# Editing a minibinder against a CDGSH-type zinc finger protein

The binder studied here covers a surface of strands, loops and a short helix on the iron-binding zinc finger CDGSH type domain-containing protein from Actinomycetes. On this surface, nonpolar side chains lie among polar and charged ones. All structures and outcomes below are computed, and none has been tested experimentally.

Target sequence: MSEQPEAAVVIKVVDNGPYQVKGPVRVVDHDNNAFDLGPGRTQLLCRCGRSARKPFCDGSHTRTGFAATDRATKPDSDDSAT

Starting minibinder, 69 residues: SNEVEDNIEAIEQMIDALVDILKKEGYDAKKAKKALKKVLEDYKKDPKKTLSEVMQELGKIVLKVIANQ

Co-folded model of the target and the binder:
Amino acid sequence: MSEQPEAAVVIKVVDNGPYQVKGPVRVVDHDNNAFDLGPGRTQLLCRCGRSARKPFCDGSHTRTGFAATDRATKPDSDDSAT
Amino acid sequence: SNEVEDNIEAIEQMIDALVDILKKEGYDAKKAKKALKKVLEDYKKDPKKTLSEVMQELGKIVLKVIANQ
Repeated sequence: MSEQPEAAVVIKVVDNGPYQVKGPVRVVDHDNNAFDLGPGRTQLLCRCGRSARKPFCDGSHTRTGFAATDRATKPDSDDSAT
Repeated sequence: SNEVEDNIEAIEQMIDALVDILKKEGYDAKKAKKALKKVLEDYKKDPKKTLSEVMQELGKIVLKVIANQ
């Protein structure tokens, strides 16, 4: 029920960088205690694994040369023949 | 929601995180904070860069501060 709305939360996978989470979320640890997110709609979560402030991004991806340009589509995978 | 407004919030959060780390590691964060905030102000005036590009600019500033100490 209501499982197919427009996404209230969007997670953008920023090239060579963090996950940018846009919208109202809670971030909880393993024991379900919530992190304090501060004001605003966007959160930056570590993707590179090198943040000193995990799970949040601290900019380490720029200092460690983290490279990732993941895409949800692969243009040549399903085009069998025309 | 507005992509530019979301990016402004992200840049602000990144600047705060970078300044905090510079302070905790014993660097003089005052000059760095000024340069980092200038990147944000330039983005507000002409928001054509991607968030990835802006974050790289912020990282270069931090690396210069670290290298000069």

Initially, binder helix 1 runs from target Lys12 and Lys22, past Thr42 and Leu44, to Asp58, while helix 3 meets target Asp15, Pro18, Thr62 and Arg63, among others. Each design is made from and compared with the parent, the best design so far, and its edits carry forward only if it replaces that parent.

## The strand bearing target Thr42 and Leu44

The first design combines Q13N, S52E and M55W. Binder Gln13, in helix 1, hydrogen-bonds to the backbone of target Thr42; in helix 3, Ser52 bonds to the backbone of target Asp15 and Met55 rests on target Pro18 and Leu44. Here the edits sharply lower predicted binding. The binder can no longer be placed reliably, so contacts cannot identify the cause.

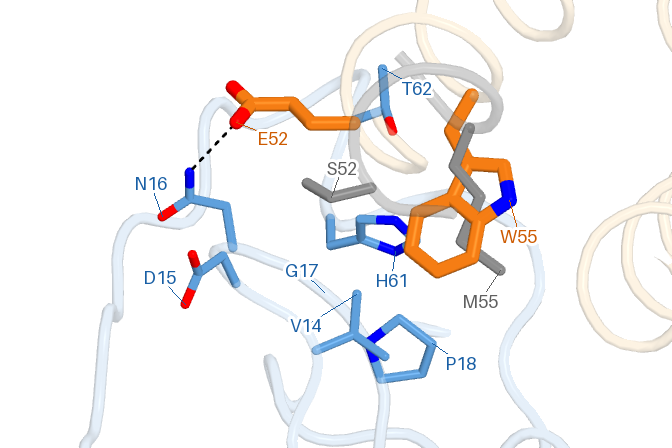
M55W and S52E near target Asp15, Pro18 and His61, with old side chains in gray, new ones in orange and target residues in blue. In every panel, a dashed line is a polar contact in that particular model; the text counts only contacts that most of the models share.

The next design makes only Q13I, replacing the amide that bonds to target Thr42. This edit appears beneficial to predicted binding, and the design becomes the parent. Binder Ile13 lies against target Thr42 and Leu44, and binder Glu9 gains a hydrogen bond to that threonine. Covering the leucine with a nonpolar side chain probably outweighs the lost bond.

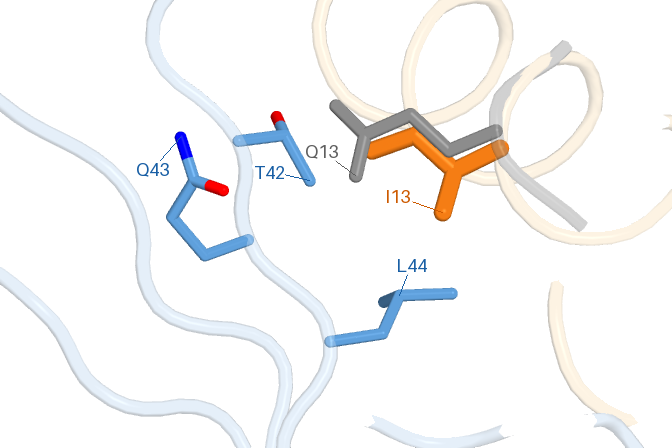
Q13I beside target Thr42 and Leu44.

E9Q and I13V then alter that isoleucine and binder Glu9, which bonds to target Thr42 and the backbone at Arg41 and Thr42. Modelled binding after these edits is worse than that of the parent. Binder Gln9 loses the backbone bonds, and Val13 reaches only target Leu44. Either loss could matter.

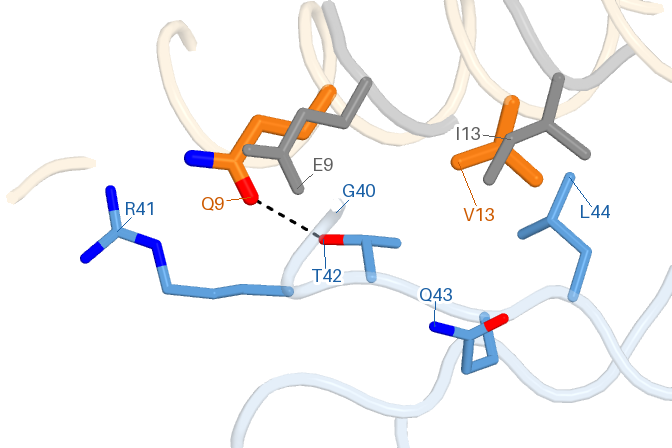
E9Q and I13V beside target Arg41, Thr42 and Leu44.

E9T changes the same glutamate, while L63Y replaces a helix 3 leucine that grazes target Arg63. Taken as a whole, this variant may well bind much less tightly than the parent, according to the prediction. Binder Thr9 touches target Thr42 without hydrogen bonding, and Tyr63 finds no lasting partner. Threonine may lack the reach and charge to engage the target backbone.

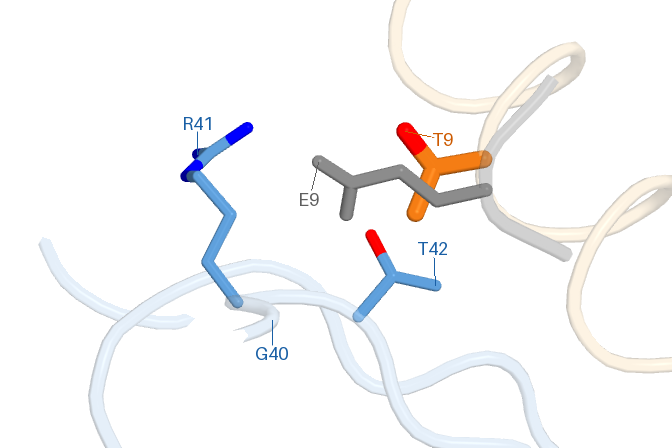
E9T beside target Gly40, Arg41 and Thr42.

## Helix 1 and the loop around target Asp58

D6R, M14T and A17Y all lie in helix 1. Binder Asp6 contacts target Gln20, Lys22 and Thr42; binder Met14 covers target Leu44, Cys57, Gly59 and His61; and binder Ala17 sits against target Asp58. Our model estimates that the edits greatly diminish binding. No dependable arrangement emerges, although charge repulsion, lost packing and crowding are all plausible.

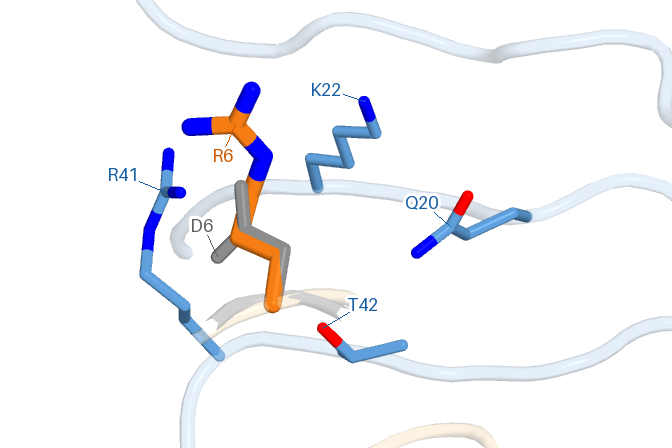
D6R, laid onto the earlier design's pose, near target Gln20, Lys22, Arg41 and Thr42.

The following design isolates A17Y, enlarging the side chain facing target Asp58. As long as this parent carries the edit, it is expected to underperform its unedited form badly. Placement is again uncertain, suggesting that a ring is hard to accommodate where a methyl group sat.

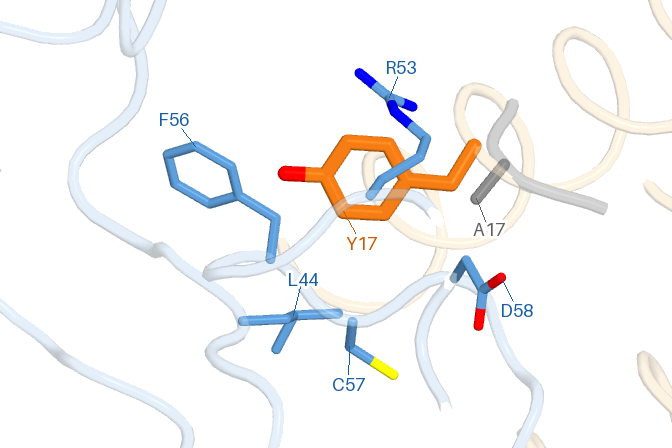
A17Y near target Arg53, Cys57 and Asp58.

I21V shortens a helix 1 residue that brushes target Asp58 and Arg63, while D28K in a loop and K33R in helix 2 change residues with no persistent target contact. Here the edits raise predicted binding, and all three carry forward. The contacts remain essentially the same and do not explain the gain.

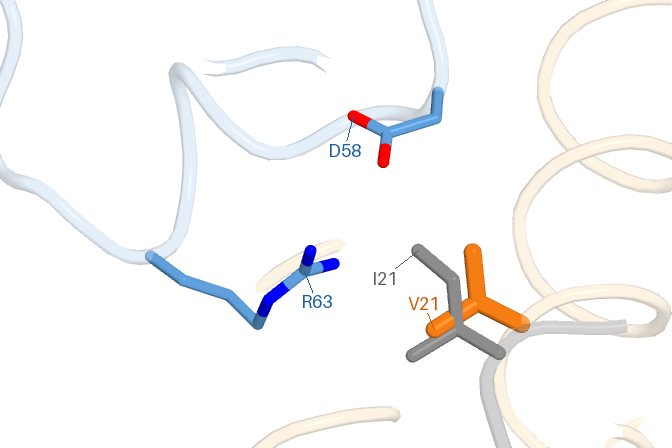
I21V near target Asp58 and Arg63.

E9A removes a side chain bonded to target Thr42. It comes with Q56E and I66F in helix 3, where Gln56 lightly meets target Asn16, His61 and Thr62, and Ile66 skims target Arg63. The combination appears detrimental to modelled binding. Binder Phe66 settles against target Arg63, but binder Ala9 keeps only packing with target Thr42, so the missing hydrogen bond may contribute.

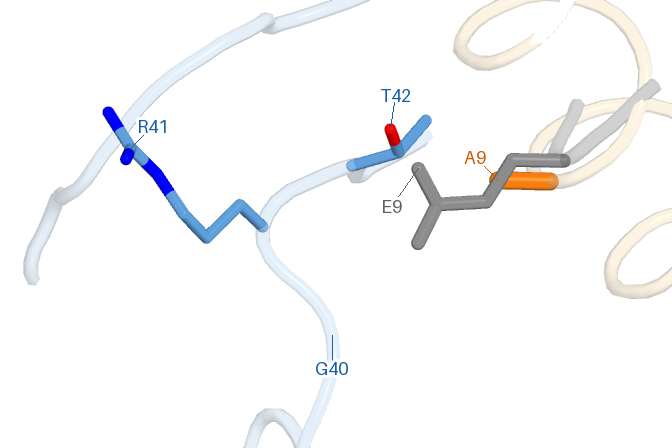
E9A beside target Gly40, Arg41 and Thr42.

A17S and G59N enlarge two small binder residues: Ala17, against target Asp58, and Gly59 of helix 3, just within reach of target Thr62. Predicted binding after these edits is far worse than that of the parent. No reliable complex results. One or both sites may poorly tolerate added bulk or polarity.

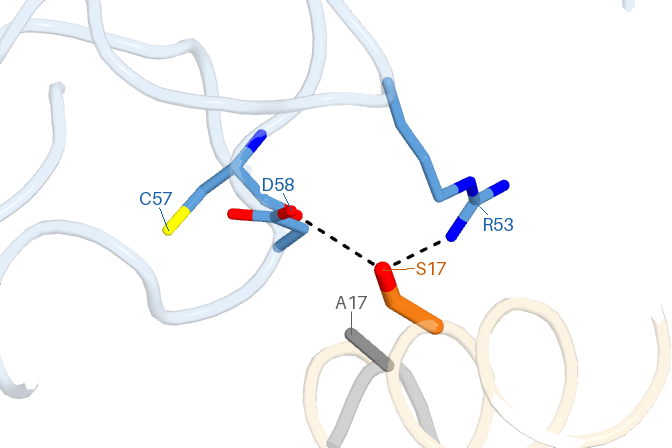
A17S near target Arg53, Cys57 and Asp58.

L18Q replaces a helix 1 leucine in faint contact with target Asp58 and Gly59, and I66K replaces the isoleucine near target Arg63. Taken together, the edits may well give tighter binding than the parent's, as computed, and both are kept. Binder Gln18 retains the faint contacts, Lys66 has no stable partner, and binder Met14 leaves target Gly59. These contacts offer no clear explanation, though polar residues may suit such peripheral sites.

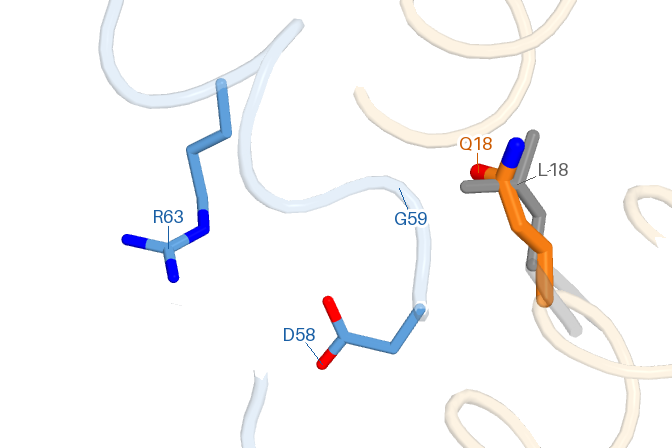
L18Q near target Asp58, Gly59 and Arg63.

## The flanks at target Lys12, Arg41 and Arg63

E3R, E9Q and L51A come next. In helix 1, Glu3 forms a salt bridge with target Lys12, and Glu9 bonds to target Thr42 and the Arg41 backbone; in helix 3, Leu51 grazes target Val14 and Gln20. Our model estimates that the edits strongly diminish binding. Binder Arg3 loses the bridge, Gln9 loses the backbone bond, and Met55 slips off target Leu44. Removing acids opposite a basic surface is a likely cost.

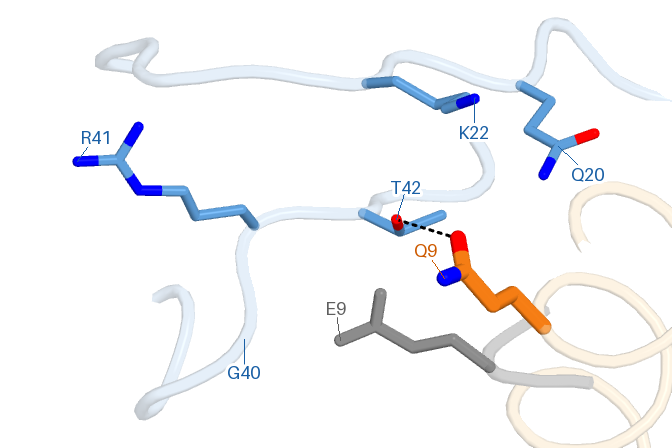
E9Q near target Lys22, Arg41 and Thr42.

L36M in helix 2 and V62F in helix 3 replace residues without sustained target contact. With this pair included, the binder is predicted to outbind the parent, which it replaces. Binder Phe62 lies against target Arg63, and binder Gln18 now bonds to that arginine and rests on target Gly59. An aromatic face suits arginine and may explain the gain, although binder Met36, still off the interface, could act through the fold.

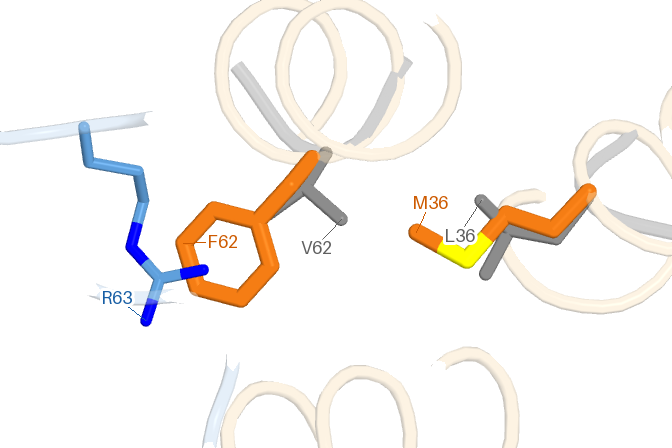
V62F and L36M, shown with target Arg63.

L51R and F62H change the binder leucine near target Val14 and Gln20 and the ring on target Arg63. Here the edits lower computed binding substantially. Binder Arg51 bonds to target Gln20 and binder His62 to target Arg63, but helix 1 contacts rearrange, and binder Glu3 loses target Lys12. The new bonds apparently fail to repay the disturbance.

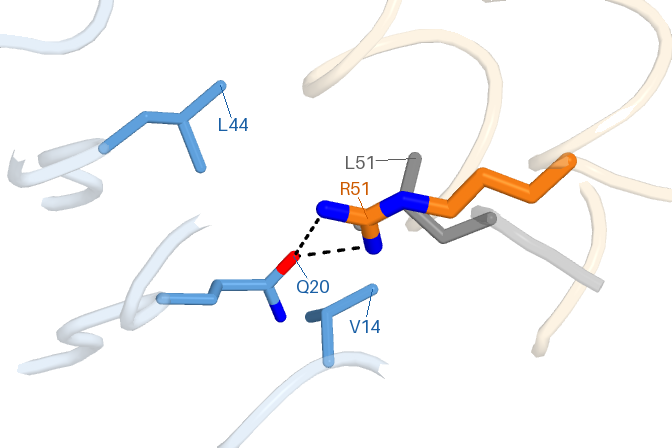
L51R near target Val14, Gln20 and Leu44.

D6Y replaces an aspartate salt-bridged to target Lys22, and Q18N shortens the amide bonded to target Arg63. The pair appears beneficial to predicted binding and carries forward. Binder Tyr6 spreads over target Lys22, Arg41 and Thr42, while binder Asn18 keeps its hydrogen bond. Binder Glu9 leaves target Thr42 and joins binder Glu5 in salt bridges with target Arg41. Broader packing and charge pairing may both help, but neither edit is tested alone.

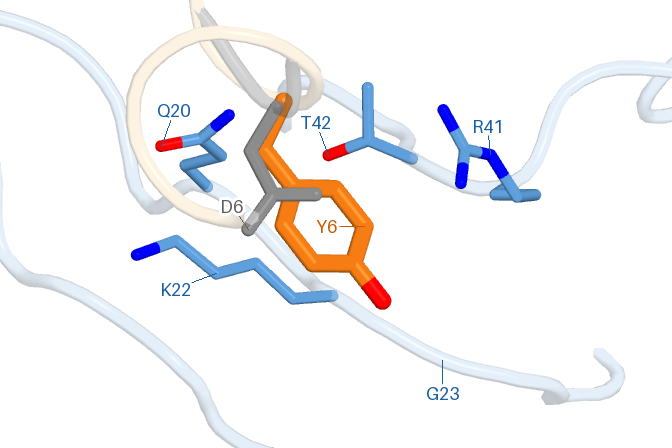
D6Y among target Gln20, Lys22, Arg41 and Thr42.

## The contact face of helix 1

A10G, I13A and N18A trim three binder residues: Ala10 on target Leu44, Ile13 on target Thr42 and Leu44, and Asn18 at target Arg63. Expected binding after these edits is far worse than that of the parent. Binder Gly10 and Ala18 make only glancing contacts, and Ala13 makes none consistently. Lost contact probably contributes, and glycine may also loosen the helix.

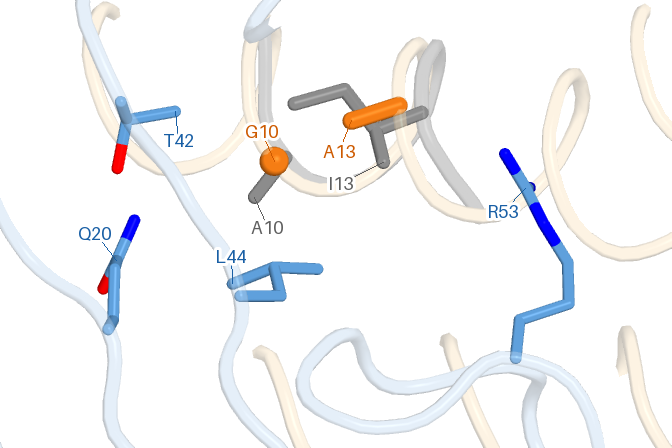
I13A and A10G near target Gln20, Thr42 and Leu44.

Y6W, A17Y and F62Y alter the binder's ring over target Lys22, Arg41 and Thr42, its alanine at target Asp58, and its ring on target Arg63. Taken as a whole, the modelled variant may well bind less tightly than the parent. Both replacement rings keep their partners, and binder Tyr17 now fits against target Arg53, Cys57 and Asp58. However, target Arg41 loses its bridge to binder Glu5 and its backbone bond to binder Glu9, perhaps because the added bulk shifts helix 1.

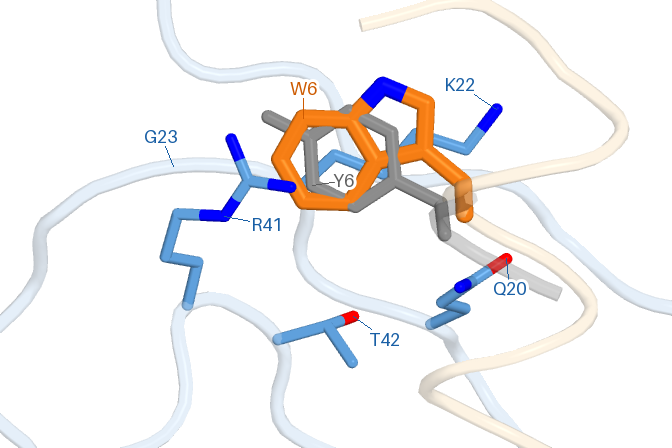
Y6W among target Gln20, Lys22, Arg41 and Thr42.

## The interface as a whole

The best design overall is the one produced by D6Y and Q18N, and it is predicted to bind far better than the start. Relative to the start, it carries D6Y, Q13I, L18N, I21V, D28K, K33R, L36M, V62F and I66K.

Final sequence: SNEVEYNIEAIEIMIDANVDVLKKEGYKAKKARKAMKKVLEDYKKDPKKTLSEVMQELGKIFLKVKANQ

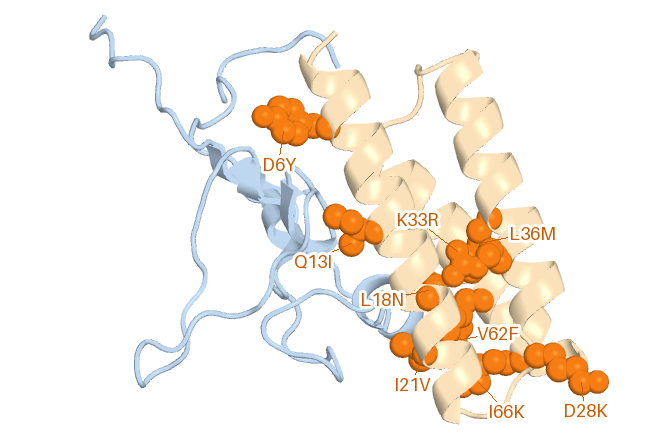
The final complex, with the target in pale blue, the binder in pale orange and side chains that differ from the start as orange spheres.

The predictions favor a nonpolar center in which binder Ala10, Ile13, Met14 and Met55 surround target Leu44, with isoleucine at position 13 the only gain traced to a single edit. Around it, they favor glutamates at binder positions 3, 5 and 9, facing target Lys12, Lys22 and Arg41, and tyrosine at position 6 across the latter two. At target Arg63, they favor phenylalanine at binder position 62 and an amide at 18. Binder Ser52 retains its bond to the backbone of target Asp15.

The predictions argue against enlarging binder Ala17, shrinking the central side chains, replacing binder Glu9, or placing arginine at binder positions 3, 6 or 51. Except for A17Y, these cautions rest on combined edits and are correspondingly less certain.